# Substitutions in a minibinder against an Actinomycetota thioredoxin

The target was a thiol-disulfide isomerase/thioredoxin from Actinomycetota, possibly a single domain of it.

Target sequence: MLAAVAMLAGCSSDPLAEQYADGTDTNYISGDGVYKEYAPDERGEPVSFEGVSDEGAAISSEDYAGSVYVVNFWYAGCPPCRLEAPDLQQLSVDNAEAGVNFLGVNTYDQEATSQAFARKFEVTYPSILDANDVAVQFAFAESVAPNAVPTTLVLDREGRVAARWSGLLSEPSILQSMIDRVLAEES

Starting binder sequence: SEREEKRRQEFRDFVRRFEQFRRDFDEFLRRMAENPGQRDPELDRKELEAFADILDDMAADFADFLRRQ

Modelled complex:
């Protein structure tokens, strides 16, 4: 019975399901990143998710309701994720007084490895552990393809993806400008 | 048995991390070899340094795991 179900699932030809069935093939985006901004009438549906951080805290998209926030998809073995971590941390500190919170989504690591990364790079914002149930990655699948790491998203006050930076955050000032433009929408 | 299962799970995580590193590094080297004129050499150097840093961290974490056994 289980073997028959697995055989039928394997014949579905779903590239995403096949990639997760392999379980170990995680690629990162090499080279400079690319970015895109979405006008308010071009944004998709509000994104809803729940998860648990690498410190055991429950986190929900509802915790960010009414605020602009930034979501970064990463893992510890990702070279560009390491290169951009200090810049992401600095941006997090610089935007805290404007009420902009950062949230990491660790796509591959377990608790201890995620925590070790945060200690090494002095990251102060939380990261959801999403390797096992993939719920947050699924919730963002229209914006973040499988293995599209790193990706940094700016969410508007309605929880819609307002900007996406795919790959290495090589110009943090451009991401700051994106955050500023989304913040200006509140008036 | 619960102690043993936790230790086996931690070991499996190290195996996953080393396999991920090997595949990502092999792919990085393959891309460097196949597209030499189309790459940013400074970014390649930074990525290579990051791979070395990742390997150092994995080795240190594994050594610490063995000491705790």
């Amino acid at each position: 019975m289980l073997a028959a179900v697995a055989m039928l699932a394997g014949c579905s030809s779903d590239p995403l399901a096949e990639q997760y069935a392999d379980g170990t093939d995680t690629n990162y985006i090499s080279g400079d990143g690319v970015y895109k901004e979405y006008a308010p009438d071009e944004r998709g549906e509000p994104v809803s998710f729940e998860g648990v951080s690498d410190e055991g805290a429950a986190i929900s998209s509802e915790d960010y309701a009414g605020s602009v926030y930034v979501v970064n998809f990463w893992y510890a073995g990702c070279p560009p994720c390491r290169l951009e971590a200090p810049d992401l941390q600095q941006l997090s500190v610089d935007n805290a007084e404007a009420g902009v919170n950062f949230l990491g989504v660790n796509t591959y690591d377990q608790e201890a490895t995620s925590q070790a990364f945060a200690r090494k790079f002095e990251v102060t914002y939380p990261s959801i552990l999403d390797a096992n149930d993939v719920a947050v990655q699924f919730a963002f699948a229209e914006s973040v393809a499988p293995n599209a790491v790193p990706t940094t998203l700016v969410l508007d006050r309605e929880g819609r993806v307002a900007a996406r930076w795919s790959g290495l955050l090589s110009e943090p000032s451009i991401l700051q400008s994106m955050i500023d433009r989304v913040l200006a929408e509140e008036s | 048995s619960e102690r043993e299962e936790k230790r086996r799970q931690e070991f499996r995580d190290f195996v996953r991390r080393f396999e991920q590193f090997r595949r990502d590094f092999d792919e990085f080297l393959r891309r460097m070899a196949e597209n030499p004129g189309q790459r940013d050499p400074e970014l390649d150097r930074k990525e290579l340094e990051a791979f070395a840093d990742i390997l150092d961290d994995m080795a240190a974490d594994f050594a610490d795991f063995l000491r705790r056994q």

All structures and binding changes described here were predicted by computation, and none was confirmed by measurement.

## Mutant 1: Glu47→Leu

Glu47, in the binder's second helix, hydrogen-bonded to target Tyr28 and Ser30 and lay against Tyr28 and Pro79. The predicted outcome of Glu47→Leu for engagement of the target was an improvement over the starting design.

Leucine gave up the hydrogen bonds and settled against target Pro79, Pro80 and Leu83. This nonpolar helical patch probably suited a hydrocarbon side chain better than a carboxylate, which is costly to strip of water. Elsewhere, binder Arg23 met target Asp25. The mutant became the running best.

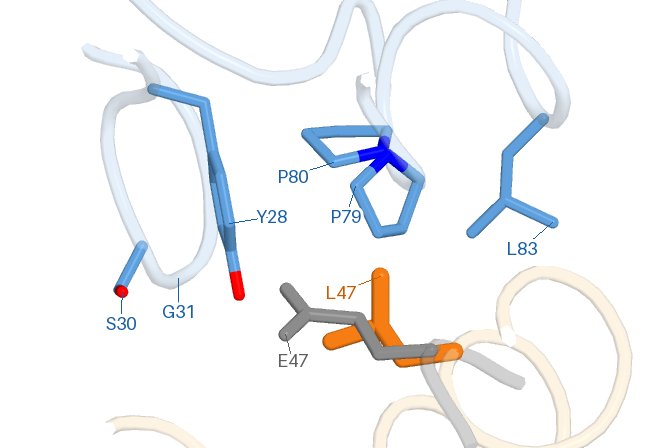
Glu47→Leu near target Tyr28, Ser30, Pro79, Pro80 and Leu83, with the old side chain gray, the new one orange and target residues blue. These views use one predicted model apiece and draw its polar contacts as dashes; the text follows the consensus of the predictions, so the two can differ.

## Mutant 2: Asp13→Glu

Asp13, in the binder's first helix, only grazed target Gln110 and Thr113. Put simply, Asp13→Glu was predicted to leave the binder sticking about as tightly as before.

The longer side chain reached Gln110 and hydrogen-bonded to its backbone, but also approached the like charge of target Asp109. The pose shifted, and binder Gln20 traded target Asn27 for Tyr75. Gains and costs may have cancelled, and Asp13 was kept.

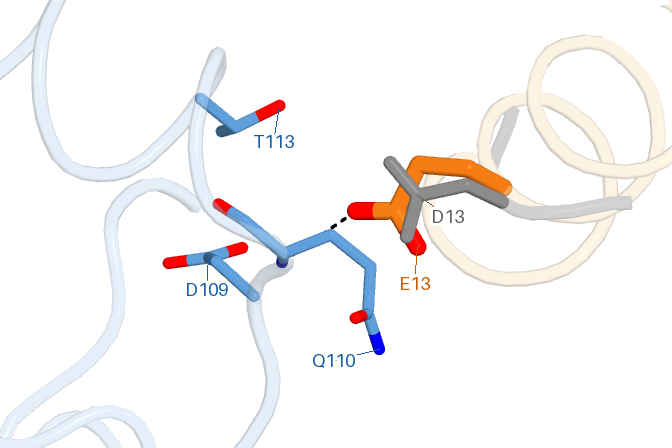
Asp13→Glu near target Asp109, Gln110 and Thr113, with the old binder laid onto the new pose.

## Mutant 3: Phe51→Asn

Phe51, in the binder's second helix, rested against target Tyr28 and Pro79. The Phe51→Asn variant was predicted to bind far less tightly than the running best.

Asparagine kept Pro79 but lost Tyr28, and the hydrogen bond from binder Gln20 to target Asn27 disappeared. A small polar amide was probably a poor replacement for a broad aromatic face beside these rings. Phe51 stayed.

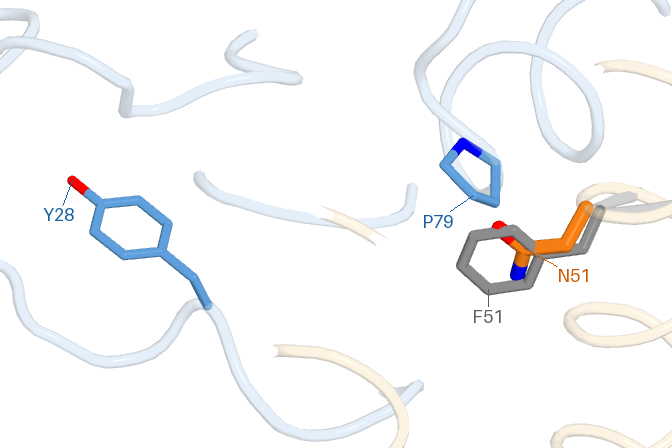
Phe51→Asn with target Tyr28 and Pro79.

## Mutant 4: Asp57→Glu

Asp57, farther along the binder's second helix, formed salt bridges with target Arg82 and Lys120. In the prediction, Asp57→Glu appeared detrimental to binding.

Glutamate kept both bridges, and binder Leu43 gained contact with target Leu168. However, binder Asp53 lost its bridge to Arg82, and binder Gln20 again exchanged Asn27 for Tyr75. The extra methylene may have disturbed a charge network that fitted the shorter acid. Asp57 was retained.

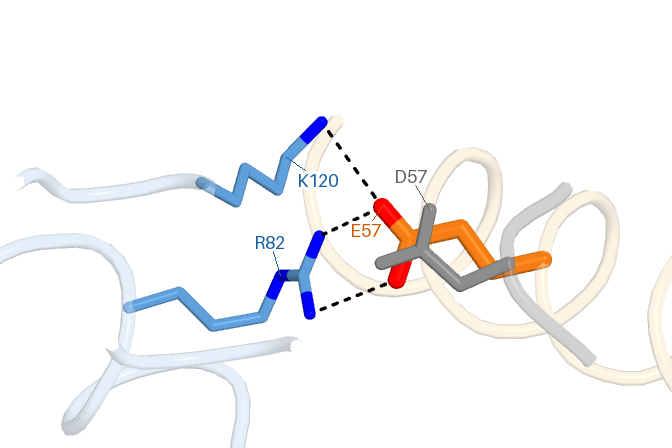
Asp57→Glu with target Arg82 and Lys120.

## Mutant 5: Arg23→Lys

Arg23, in the binder's first helix, lay against target Asp25. The modelled complex with the binder bearing Arg23→Lys was likely tighter than with the running best.

Lysine made no lasting contact with the target. The pose shifted, and binder Leu43 came against target Leu168. Better seating of the binder may have helped, but the same leucine contact had appeared in mutant 4, so the contacts did not fully explain the gain. This design, carrying Leu47 and Lys23, became the running best.

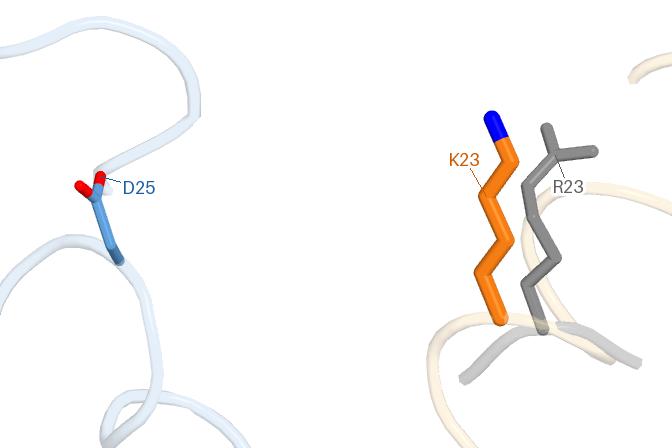
Arg23→Lys with target Asp25.

## Mutant 6: Ala50→Thr

Ala50, in the binder's second helix, sat against target Pro79. The computed outcome of Ala50→Thr for engagement of the target was a loss.

Threonine touched Arg82 as well as Pro79, while binder Leu43 parted from target Leu168. A branched side chain may have crowded this close approach, and threonine also favors helices less than alanine does. Ala50 stayed.

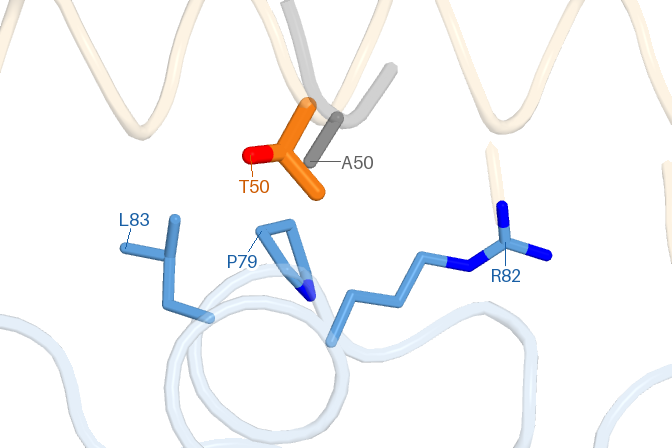
Ala50→Thr with target Pro79, Arg82 and Leu83.

## Mutant 7: Asp53→Ser

Asp53, in the binder's second helix, made salt bridges with target Arg82 and Lys120. Asp53→Ser was predicted to make the binder stick much less tightly.

Serine still hydrogen-bonded to both residues. Binder Arg17 leaned onto target Thr113, and the Leu43 contact with target Leu168 lapsed. A neutral hydroxyl apparently could not replace a negative charge beside these basic side chains. Asp53 was kept.

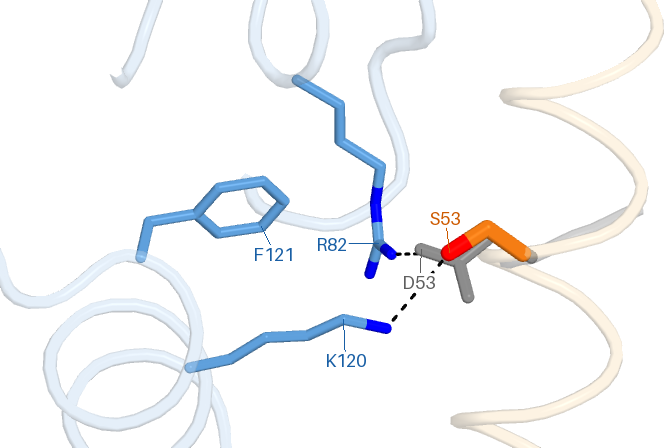
Asp53→Ser with target Arg82, Lys120 and Phe121.

## Mutant 8: Phe51→Gln

In the running best, binder Phe51 lay against target Pro79. The Phe51→Gln variant was computed to bind far less tightly than that design.

Glutamine found no stable partner, and the binder adopted a different pose. Being longer than asparagine did not rescue the amide, which suggested that the position needed nonpolar surface as well as reach. The substitution was dropped.

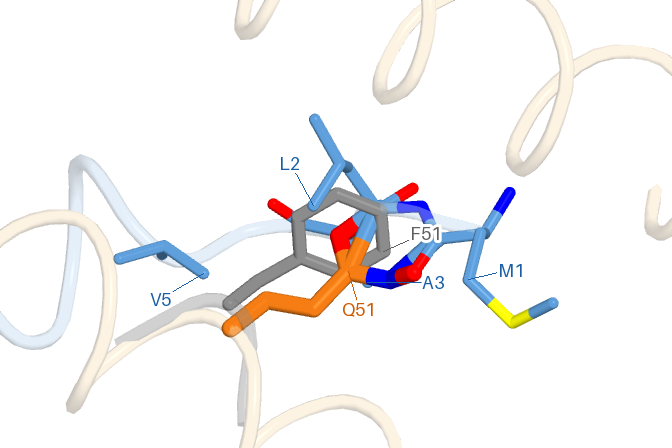
Phe51→Gln near target Met1, Leu2, Ala3 and Val5, with the old binder laid onto the new pose.

## Mutant 9: Leu47→Asp

Binder Leu47 covered target Pro79, Pro80 and Leu83. Leu47→Asp appeared strongly detrimental to predicted binding.

Aspartate held no sustained contact, and the binder was modelled in another pose. A short, charged side chain probably could neither cover the nonpolar patch nor stand in for the original glutamate, which had hydrogen-bonded to the nearby loop. Leu47 stayed.

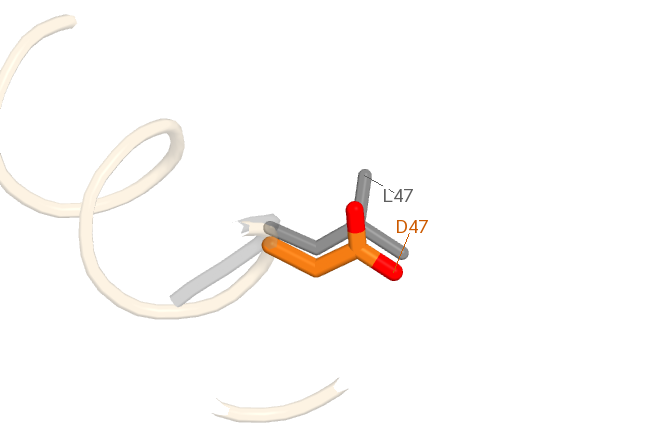
Leu47→Asp, with the old binder laid onto the new pose and no target residue close enough to draw.

## Mutant 10: Lys46→Ile

Lys46, in the binder's second helix, rested on target Leu83. With Lys46→Ile, the predicted complex was likely much looser than with the running best.

Isoleucine still touched Leu83. Binder Arg17 moved against target Thr113, and binder Leu43 lost target Leu168. These small changes did not explain so large a drop, although a stiff, branched residue may have fitted less well than lysine's flexible chain. Lys46 was retained.

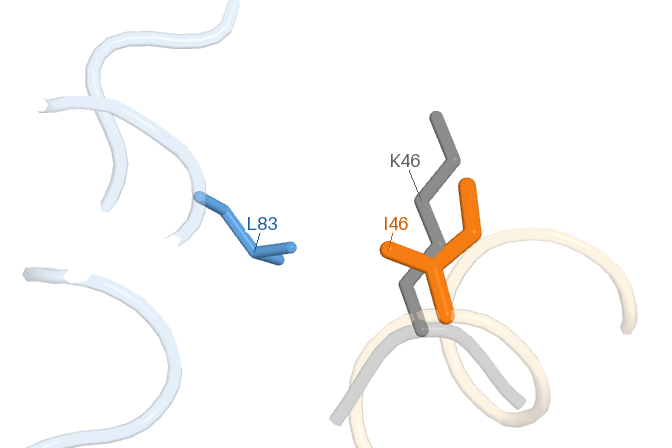
Lys46→Ile with target Leu83.

## Mutant 11: Phe51→Ser

This substitution again replaced the binder's aromatic ring beside target Pro79. The predicted outcome of Phe51→Ser for engagement of the target was a large loss.

Serine only brushed Pro79, and added contact between binder Arg17 and target Thr113 did not compensate. As with asparagine and glutamine, the likely cause was lost hydrophobic bulk, which may also have supported the binder's own helices. Phe51 remained.

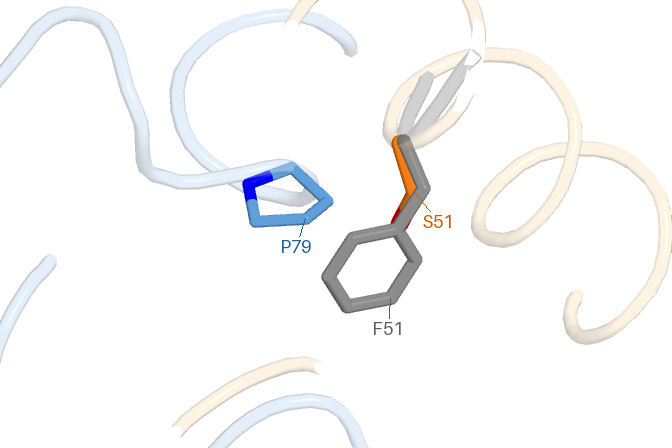
Phe51→Ser with target Pro79, the old binder laid onto the new pose.

## Mutant 12: Asp44→Arg

Asp44, early in the binder's second helix, had no persistent contact with the target. Put simply, the binder with Asp44→Arg was expected to stick about as well as before.

Arginine found no lasting partner either. The position probably lay too far outside the interface for even a charge reversal to matter. The running best was unchanged.

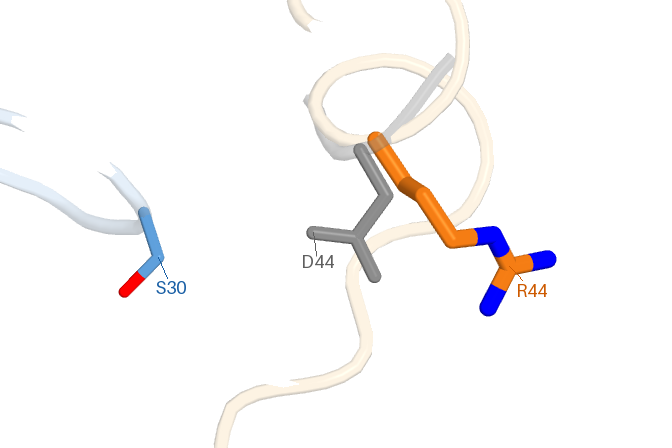
Asp44→Arg with target Ser30.

## Mutant 13: Leu47→Arg

Binder Leu47 sat on the patch formed by target Pro79, Pro80 and Leu83. The Leu47→Arg variant was predicted to bind less tightly than the running best.

Arginine left the patch and hydrogen-bonded to the backbone of target Ser30. Binder Asp24 gained target Thr26, while binder Leu43 lost target Gly31. As with glutamate, polar bonding to the loop seemed to be worth less than covering the nonpolar surface. Leu47 was kept.

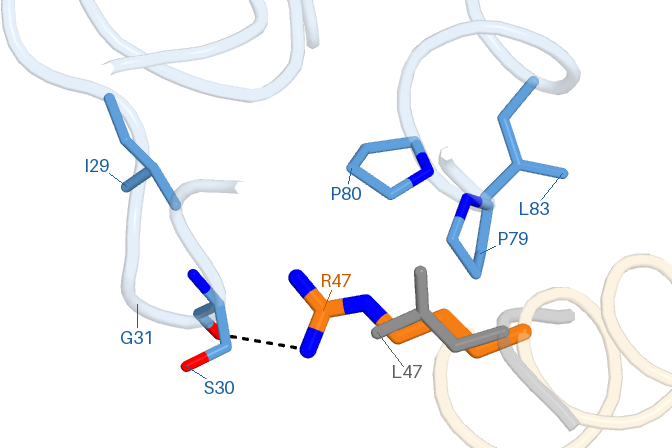
Leu47→Arg with target Ile29, Ser30, Gly31, Pro79, Pro80 and Leu83.

## Mutant 14: Phe28→Ile

Phe28, in the binder's first helix, made only glancing contact with target Ile29. In the calculation, Phe28→Ile appeared detrimental to binding.

Isoleucine skimmed target Tyr28 and Ser30, and binder Leu43 lost target Gly31. Such faint contacts explained little. The ring may have mattered more for holding the binder's helices in place. Phe28 stayed.

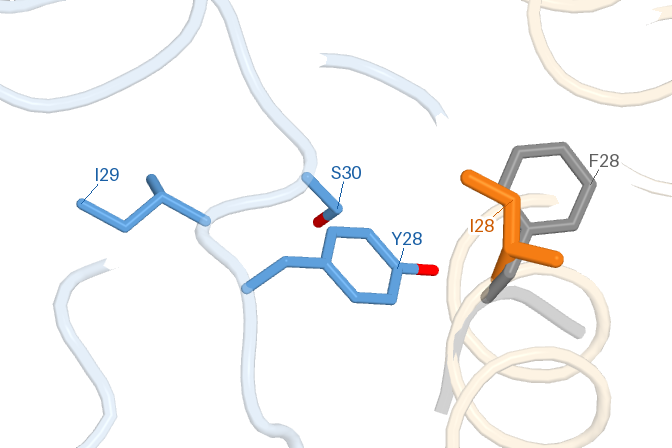
Binder Phe28→Ile with target Tyr28, Ile29 and Ser30.

## Mutant 15: Ala50→Glu

The methyl group of binder Ala50 met target Pro79. The modelled complex bearing Ala50→Glu was likely far looser than with the running best.

Glutamate touched Pro79, Arg82 and Leu83 and formed a salt bridge with Arg82, so added contacts were no guide to the outcome. Taken with threonine, this suggested that the site had little room, and a carboxylate against nonpolar residues may have added to the cost. Ala50 was retained.

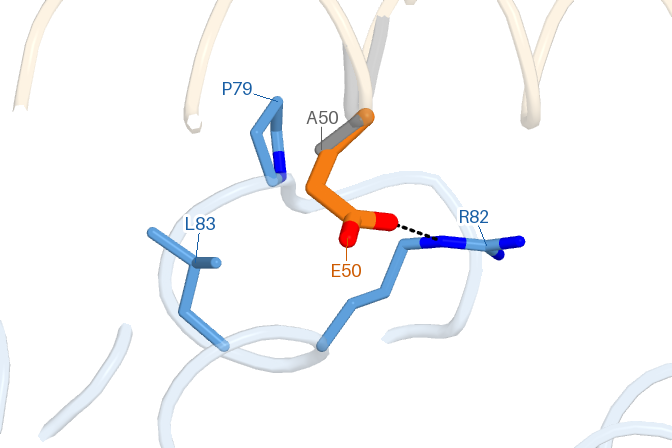
Ala50→Glu with target Pro79, Arg82 and Leu83, the old binder laid onto the new pose.

## Mutant 16: Arg17→Leu

Arg17, in the binder's first helix, hydrogen-bonded to target Thr113. The computed outcome of Arg17→Leu for engagement of the target was a loss.

Leucine lay against target Tyr108 instead, and binder Leu43 lost target Gly31. The new hydrophobic contact apparently did not repay the loss of a long hydrogen-bond donor. Arg17 stayed.

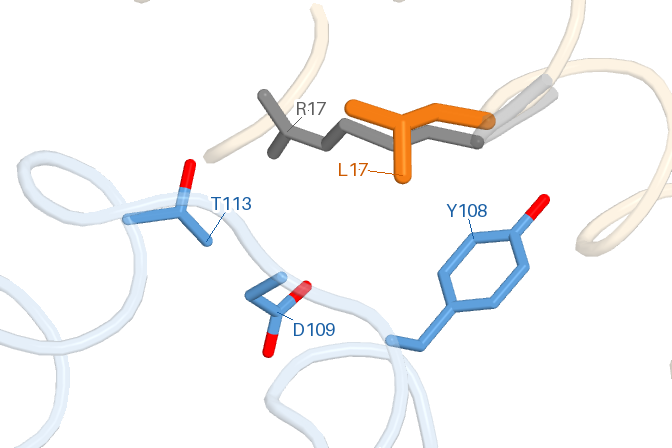
Arg17→Leu with target Tyr108, Asp109 and Thr113.

## Mutant 17: Asp57→Lys

Binder Asp57 paired with the positive charges of target Arg82 and Lys120. Asp57→Lys was predicted to make the binder stick far less tightly.

Lysine kept no regular contact, and the binder took up a different pose. The reversal probably turned attraction into repulsion. Together with the milder loss from glutamate, it suggested that both charge and length mattered here. Asp57 was kept.

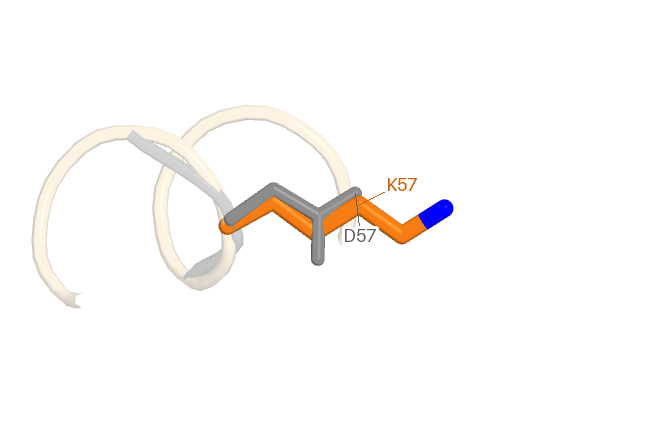
Asp57→Lys, with the old binder laid onto the new pose and no target residue close enough to draw.

## Mutant 18: Arg17→Ala

Binder Arg17 reached target Thr113 through a hydrogen bond. The Arg17→Ala variant was expected to bind less tightly than the running best.

Alanine scarcely reached target Tyr108, and binder Leu43 lost target Leu168. Both a larger and a smaller nonpolar residue had now fallen short, pointing to the missing polar interaction as the likely shared cause. Arg17 remained.

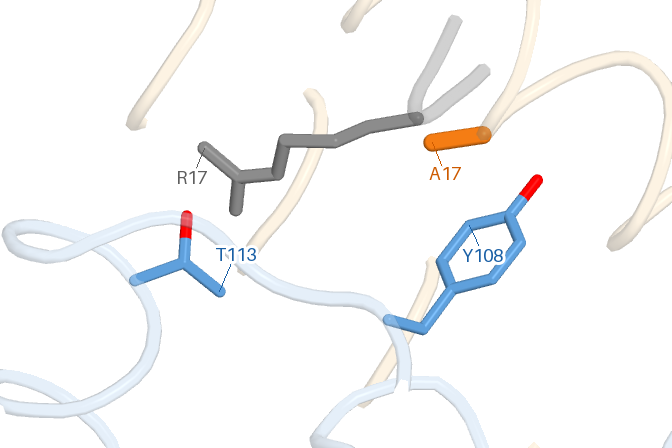
Arg17→Ala with target Tyr108 and Thr113.

## Overall best design

The best design was mutant 5, carrying Glu47→Leu and Arg23→Lys. It was predicted to bind far better than the starting design, with a confidently modelled interface.

Final binder sequence: SEREEKRRQEFRDFVRRFEQFRKDFDEFLRRMAENPGQRDPELDRKLLEAFADILDDMAADFADFLRRQ

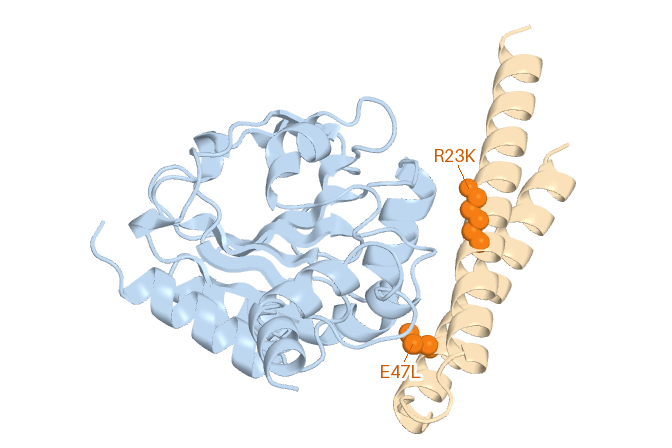
The whole final complex, with the target pale blue, the binder pale orange and the side chains that differ from the start as orange spheres.

## What the predictions favored against this target

The predictions favored a second helix that matched both the nonpolar and the basic parts of the target. Around target Pro79, Pro80 and Leu83, they preferred hydrophobic leucine at binder position 47, small alanine at 50 and bulky phenylalanine at 51, with flexible lysine over isoleucine at 46. Facing target Arg82 and Lys120, they preferred short acids, Asp53 and Asp57.

In the binder's first helix, they favored Arg17 for its hydrogen bond to target Thr113, and Lys23 and Phe28 for reasons that remained unclear. Binder Arg16, Gln20 and Asp24 engaged target Tyr108, Tyr75 and Tyr28, while binder Leu43 and Ile54 added nonpolar contacts, but none of these was varied. Positions 13 and 44 tolerated the substitutions tried.

The predictions disfavored charge at 47, polar residues at 51, larger residues at 50, nonpolar residues at 17, removing the charge at 53, and lengthening or reversing the acid at 57. A new hydrogen bond or salt bridge was not enough to improve predicted binding when the side chain otherwise suited its site poorly.